# Substitutions in a minibinder against an mRNA interferase

Target, the mRNA interferase from Spirochaetaceae bacterium: MSASRWNIVFVYLDPVVGREQAGNRPALILSDDAFNQAMEVVTVLPITTLRPGRRVYLNEVLLPVEVSGLERPSIILAHQIRTISQGRIKQVVHQLTDEDTRHACLRAVQVHLGMYP

Starting minibinder: MRELTLAERYDRAFERAVAEIAEARRAGASDEELLRIINRHVEAFRSAGEPEAVQEYLQALNIASDLLFKLGREEEGYAVIREYNEVFRAR

Predicted complex (target, then binder):
Amino acid sequence: MSASRWNIVFVYLDPVVGREQAGNRPALILSDDAFNQAMEVVTVLPITTLRPGRRVYLNEVLLPVEVSGLERPSIILAHQIRTISQGRIKQVVHQLTDEDTRHACLRAVQVHLGMYP
Amino acid sequence: MRELTLAERYDRAFERAVAEIAEARRAGASDEELLRIINRHVEAFRSAGEPEAVQEYLQALNIASDLLFKLGREEEGYAVIREYNEVFRAR
């Protein structure tokens, strides 16, 4: 449930050191559910807040509040793809259902890894 | 009469492209119409061939790529990705 594909979750990607790092960091679960249900790990794309003047590259995805359930517009960072223990998942925020955004995430990973024709 | 730098002129050109897309979207334009709009701007940035336009060129290519995939025009989408990577590499 918490490790379902397309869930936007808060995860511990950094140890809690100082107040700026006390909170969890949002991430999108991208690994297939067959493996999420069978393994102790998931693969995620970290999410960061969209700051004024921040450019969105082809290996990133703009994530509007309307589809994310997050409080601010954000960017999905396909170039920071990582596999983490499922024990790091602390809270499910939302499940991304927007098909255009889902496909953009897959293409951003595809682009970053050079997996296109 | 304050002269805009070349980089500032291209930044404003991209802002105009984004505004044009946003206005067309509010008016109910199809993704095909939006693609036609952004492609005109891509061609302008491509034809400029100047280092100062590279960021705006890359951003316009990003928008064009997204629209092509939404429209199911995958072969064209991949061609745009290859162009993007060439431009990015040459910067």

All structures and binding outcomes here are computational predictions, and none has been measured.

## 1. Mutant E56D

What does E56D, a shorter acid in the binder's helix 3, do to predicted binding?

It makes essentially no difference. E56 has no steady target contact, and D56 only grazes target R55. Binder D11 gains a salt bridge to that arginine while binder Q55 loses its hydrogen bond to it, changes that may cancel. The starting design remains the parent sequence, the best so far and the basis for the next mutant.

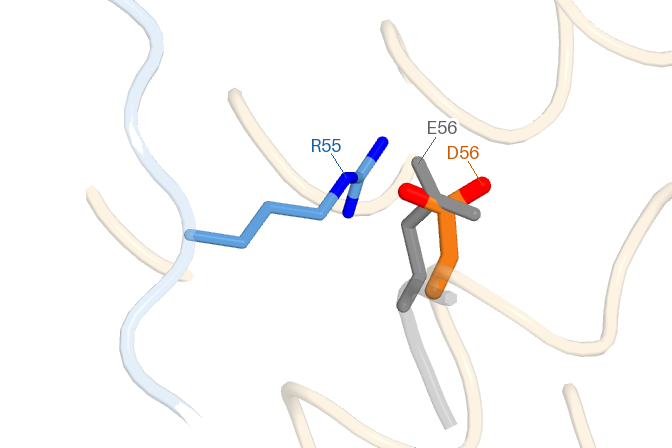
E56D beside target R55, with the old side chain gray, the new one orange and the target blue. Dashes in these pictures mark polar contacts in a single prediction; the text counts only contacts that most of the models share.

## 2. Mutant Y84L

How does Y84L, in the binder's helix 4, compare with the parent sequence?

Predicted binding is far weaker. Binder Y84 rests against target L58 and hydrogen-bonds to its backbone. Leucine is hydrophobic but has neither ring nor hydroxyl, which may be why no reliable complex emerges.

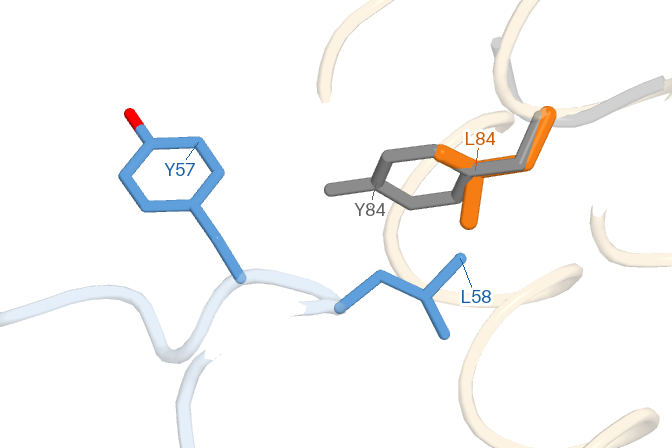
Y84L overlaid on the parent's pose, with target Y57 and L58.

## 3. Mutant Q59R, Y84L

What happens when Q59R in helix 3 accompanies Y84L?

The pair greatly underperforms in silico and has no dependable bound position. Binder Q59 lies against target R55, so arginine could bring like charges together. However, Y84L is already damaging alone, leaving the effect of Q59R unknown.

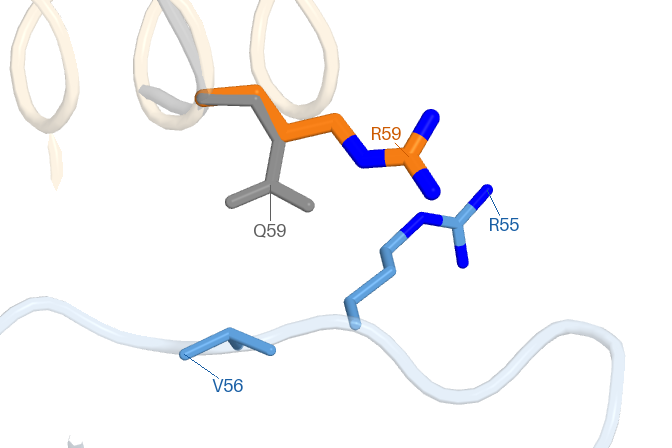
Q59R overlaid on the parent's pose, with target R55 and V56.

## 4. Mutant Y84M

How does the flexible side chain of Y84M fare?

Computed binding goes down sharply, and the binder's placement becomes uncertain. Methionine could adapt to a nonpolar neighbour such as target L58, but is unlikely to replace tyrosine's hydrogen bond to that residue's backbone.

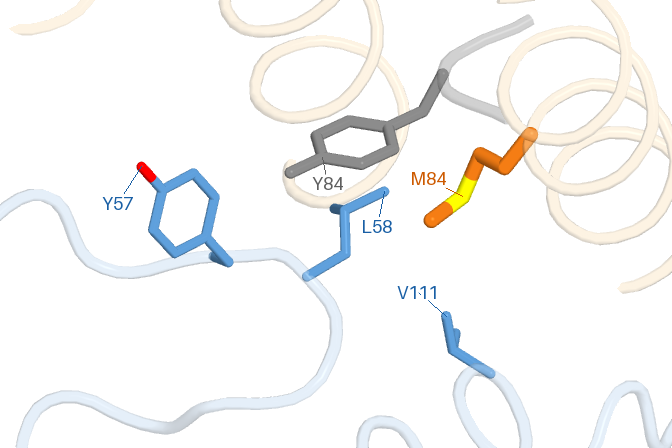
Y84M with target Y57, L58 and V111.

## 5. Mutant S65L

What follows from S65L, which puts a larger, nonpolar residue in helix 3?

Predicted binding is about level, so the parent sequence stays. Binder S65 only brushes target L58, whereas leucine packs against it. Binder K70 also gains a salt bridge to target D100, but binder Y78 loses its hydrogen bond to target Q110, possibly offsetting the gains.

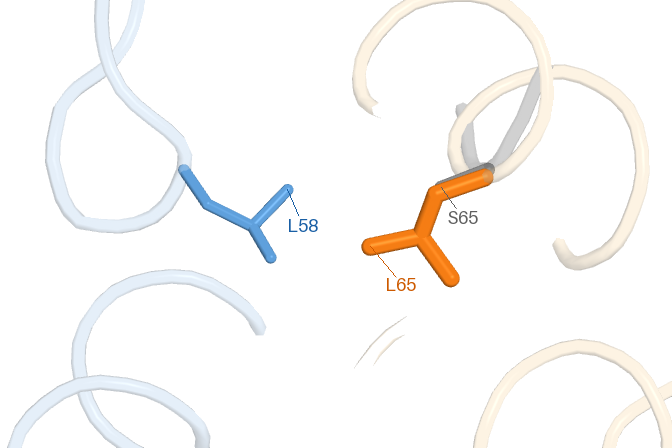
S65L beside target L58.

## 6. Mutant F69Q

What is the effect of F69Q, which trades a ring for an amide in helix 3?

This mutant is expected to be a much weaker binder. Binder F69 lies against target R107, and aromatic rings are good partners for arginine's long side chain and flat tip. Losing that packing may explain why no convincing complex is predicted.

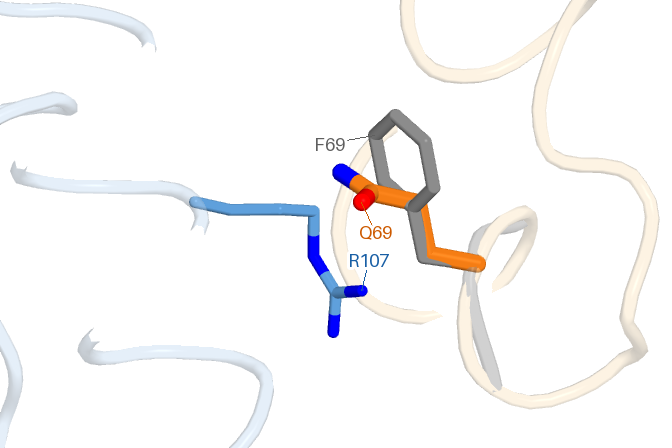
F69Q overlaid on the parent's pose, with target R107.

## 7. Mutant Y84Q

Where does the polar substitution Y84Q leave computed binding?

It falls far below that of the parent sequence, with no trustworthy pose. Glutamine can form hydrogen bonds but lacks the broad ring that meets target L58. Together with leucine and methionine, it suggests that this site needs tyrosine's combination of shape, reach and hydroxyl.

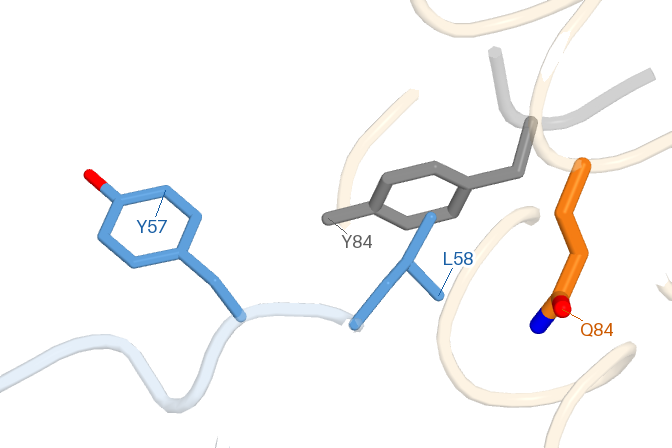
Y84Q with target Y57 and L58.

## 8. Mutant R82M

What does R82M, which removes a charge from helix 4, do?

It underperforms heavily in silico, and the bound arrangement is unresolved. Binder R82 hydrogen-bonds to the backbone of P117, at the end of the target chain. Methionine's side chain cannot donate such a bond, a plausible reason for the drop.

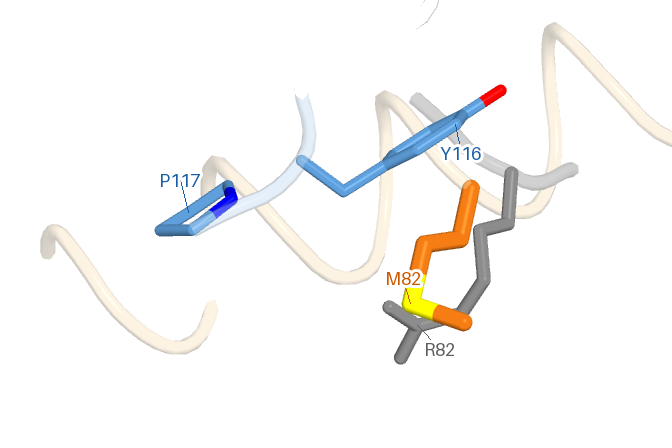
R82M with target Y116 and P117.

## 9. Mutant F69Q, N85V

How does F69Q behave alongside N85V in helix 4?

Predicted binding is far stronger, and this mutant becomes the parent sequence. Where F69 simply packed against target R107, Q69 packs against target H103 and R107, hydrogen-bonding to the arginine and to the histidine's backbone. V85 gives up asparagine's hydrogen bond to target Y116 and scarcely reaches it.

Elsewhere, binder S65 gains hydrogen bonding to target R107, and binder R82 settles against target Y116. Binder Q59 and I81 lose their packing with target R55 and L58 respectively, and binder Y78 loses its bond to target Q110.

Comparison with mutant 6 shows that N85V makes the difference when Q69 is present, though its effect alone is unknown. Valine's own contacts do not explain this; it may let the helices seat differently.

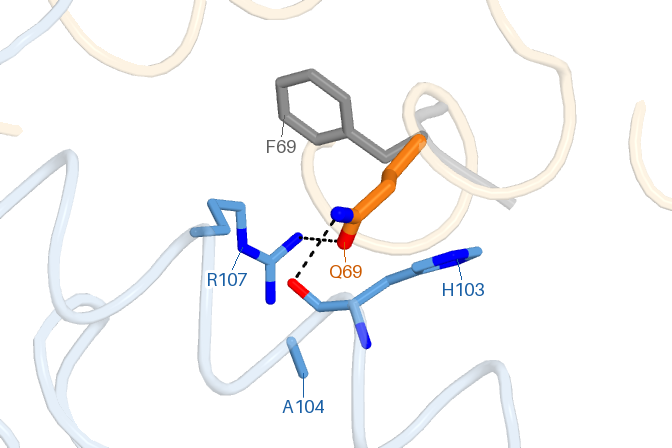
F69Q with target H103, A104 and R107.

## 10. Mutant Q59V, Y78Q

What do Q59V in helix 3 and Y78Q in helix 4 do to the new parent sequence?

Computed binding drops steeply, leaving no reliable pose. Binder Q59 now hardly meets target R55, while binder Y78 packs against target Y116 and P117. Loss of that ring is the likelier cause, but neither substitution is tested separately.

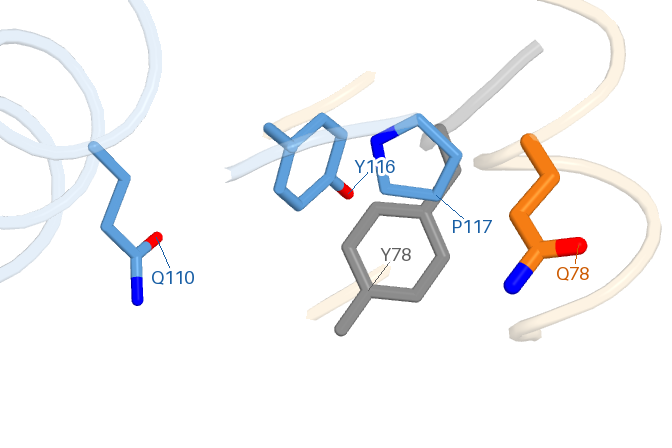
Y78Q with target Q110, Y116 and P117.

## 11. Mutant Q55F, V85N

What results from combining Q55F in helix 3 with the reversion V85N?

A much weaker binder is expected, with no well-defined complex. Phenylalanine cannot keep the hydrogen bond from binder Q55 to target R55. Yet V85N also restores the binder's Q69 and N85 pairing from mutant 6, which could account for the result by itself.

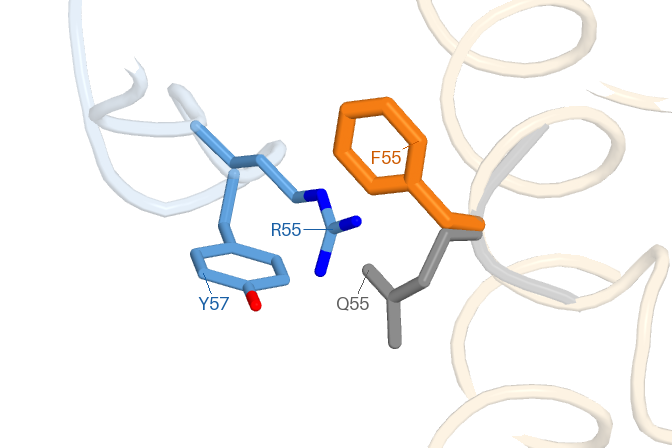
Q55F overlaid on the parent's pose, with target R55 and Y57.

## 12. Mutant I81F, F88T

How do I81F and F88T, both in helix 4, fare together?

They underperform by a wide margin in silico, and the binder cannot be placed reliably. Binder I81 fits against target V111 and Y116, where a ring may be too bulky. Binder F88 meets target Y57, an aromatic contact that threonine would struggle to replace. Either substitution could be responsible.

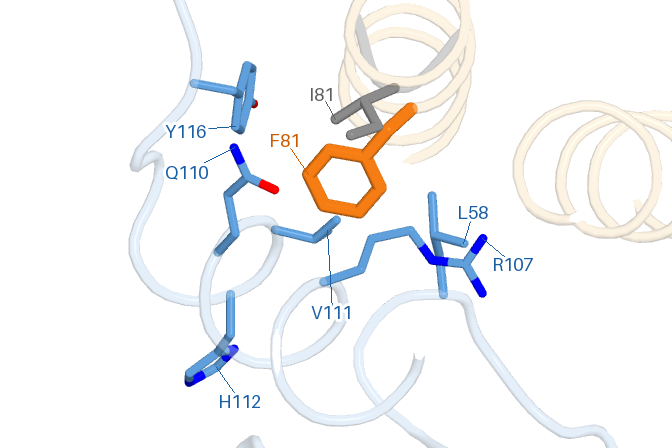
I81F overlaid on the parent's pose, with target residues including L58, R107, V111 and Y116.

## 13. Mutant Q55I, V85L

Which way does computed binding move with Q55I and V85L?

It goes far down, and no credible pose remains. Isoleucine lacks the amide with which binder Q55 can bond to target R55, while a larger residue at binder position 85 may disturb the fit near target Y116. The two effects cannot be separated.

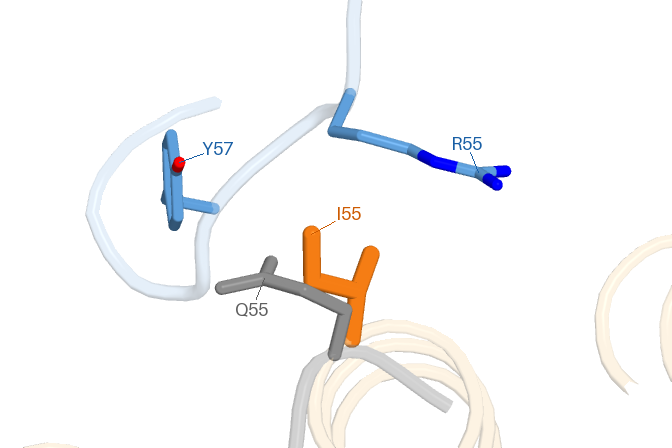
Q55I with target R55 and Y57.

## 14. Mutant Q55W, N62W

What happens when Q55W and N62W place two tryptophans in helix 3?

Predicted binding is much weaker, with the complex left uncertain. In the parent sequence, Q55 hydrogen-bonds to target R55 and N62 to the backbone of target V56. The large rings may break those bonds or crowd the target loop, though neither can be singled out.

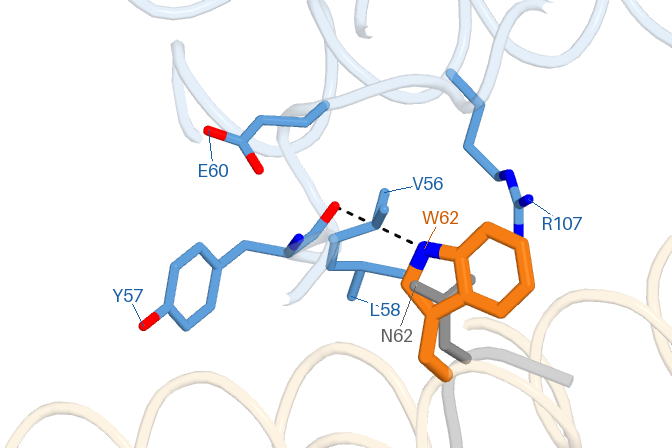
N62W with target V56, Y57, L58, E60 and R107.

## 15. Mutant S65Q

How does S65Q, a longer polar side chain in helix 3, compare?

It outperforms the parent sequence in silico and is carried forward. Like serine, Q65 hydrogen-bonds to target R107, but it also packs against that arginine and target L58, while binder Q69 loses its packing with the arginine. Reach combined with a polar tip may be the advantage. Leucine brought no gain here, although in a different parent sequence.

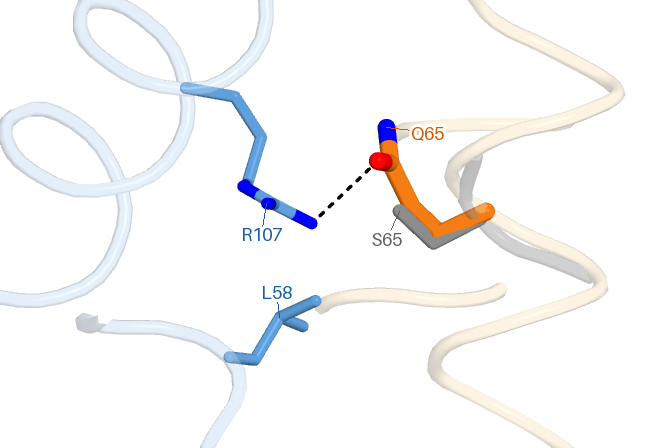
S65Q with target L58 and R107.

## 16. Mutant Q55Y

With Q65 in place, what does Q55Y do?

Computed binding goes up, making this the new parent sequence. Binder Q55 packed against and hydrogen-bonded to target R55. Y55 instead lies against target R55 and Y57 and bonds to the backbone of target V56, and the binder's own L58 gains packing with target Y57.

Binder N62 loses its bond to target V56 and its packing with target L58, and binder Q69 loses its bond to target H103. Tyrosine's ring and hydroxyl apparently more than compensate. The earlier aromatic residues at binder position 55 came with second substitutions, so they never showed that a ring is unsuitable.

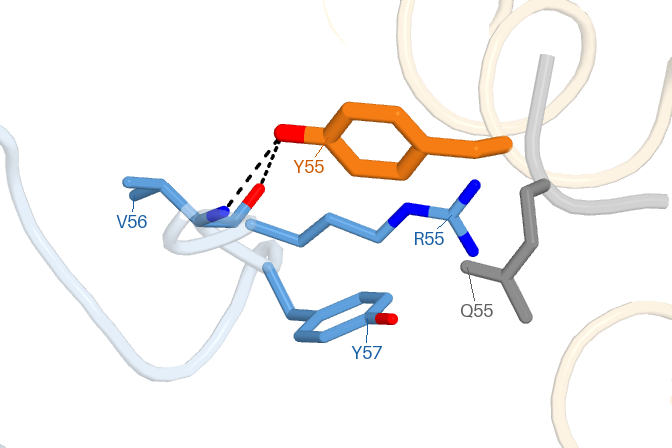
Q55Y with target R55, V56 and Y57.

## 17. Mutant N62L

What comes of N62L, a nonpolar replacement of similar size in helix 3?

This mutant is expected to be a far weaker binder. Binder N62 now only skims target L58, whereas leucine packs against target Y57 and L58. These contacts do not explain the decline, a reminder that added packing need not improve a prediction.

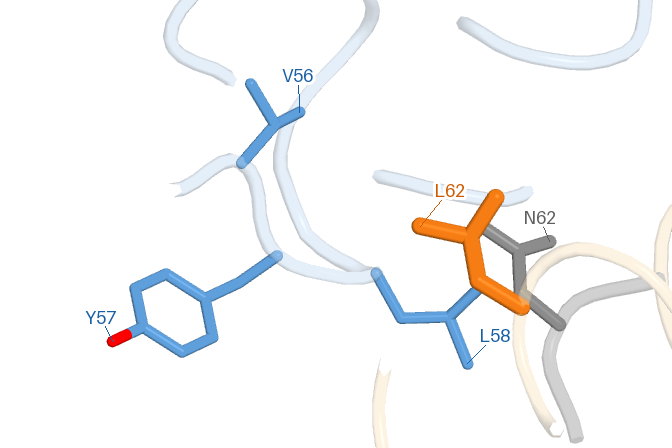
N62L with target V56, Y57 and L58.

## 18. Mutant I81Y

How does the parent sequence respond to I81Y in helix 4?

Predicted binding weakens greatly, and no dependable complex is found. Binder I81 nestles against target R107, V111 and Y116. Tyrosine may be too large for that space, a reading that also fits the mutant containing I81F.

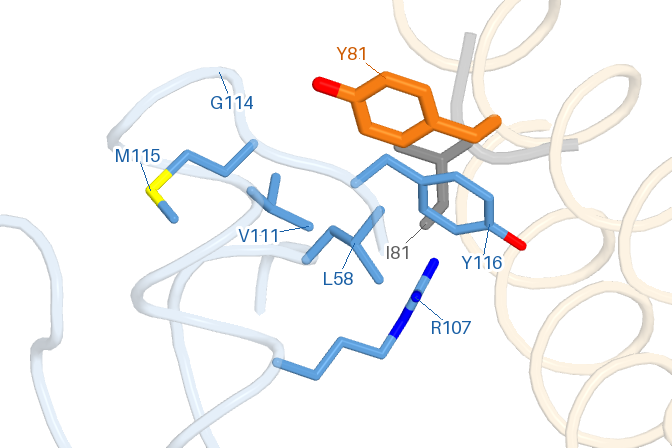
I81Y with target residues including L58, R107, V111 and Y116.

## What the predictions favor

The best design overall is mutant 16, which carries Q55Y, S65Q, F69Q and N85V. Its modelled interface is confident, and its predicted binding is far stronger than that of the starting design.

Final sequence: MRELTLAERYDRAFERAVAEIAEARRAGASDEELLRIINRHVEAFRSAGEPEAVYEYLQALNIAQDLLQKLGREEEGYAVIREYVEVFRAR

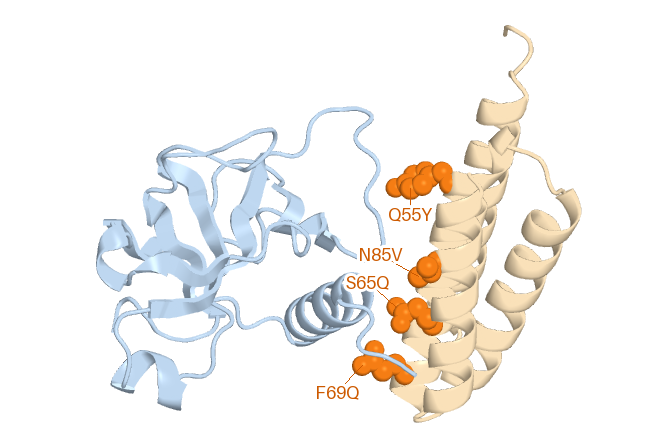
The final complex, with the target pale blue, the binder pale orange and the side chains that differ from the start as orange spheres.

On the binder's helix 3, the predictions favor side chains that can both pack and hydrogen-bond. Tyrosine at 55 engages the target's R55–Y57 loop, supported by binder L58. Glutamine at 65 rests on target L58, and glutamine at 69 bonds to target R107, a choice favored only alongside binder V85. Binder K70 adds a salt bridge to target D100.

On helix 4, they favor keeping the original contact residues. Aromatic Y78 and the hydrogen-bond donor R82 meet target Y116 and P117, while compact, nonpolar I81 fits against target R107, V111 and Y116. Binder Y84 packs against target L58 and bonds to its backbone, and binder F88 meets target Y57. The evidence is firmest for binder positions 81, 82 and 84, since 78 and 88 change only in double mutants.

The predictions disfavor replacing binder Y84, removing the donor at 82, putting a ring at 81 or leucine at 62, and pairing binder Q69 with N85.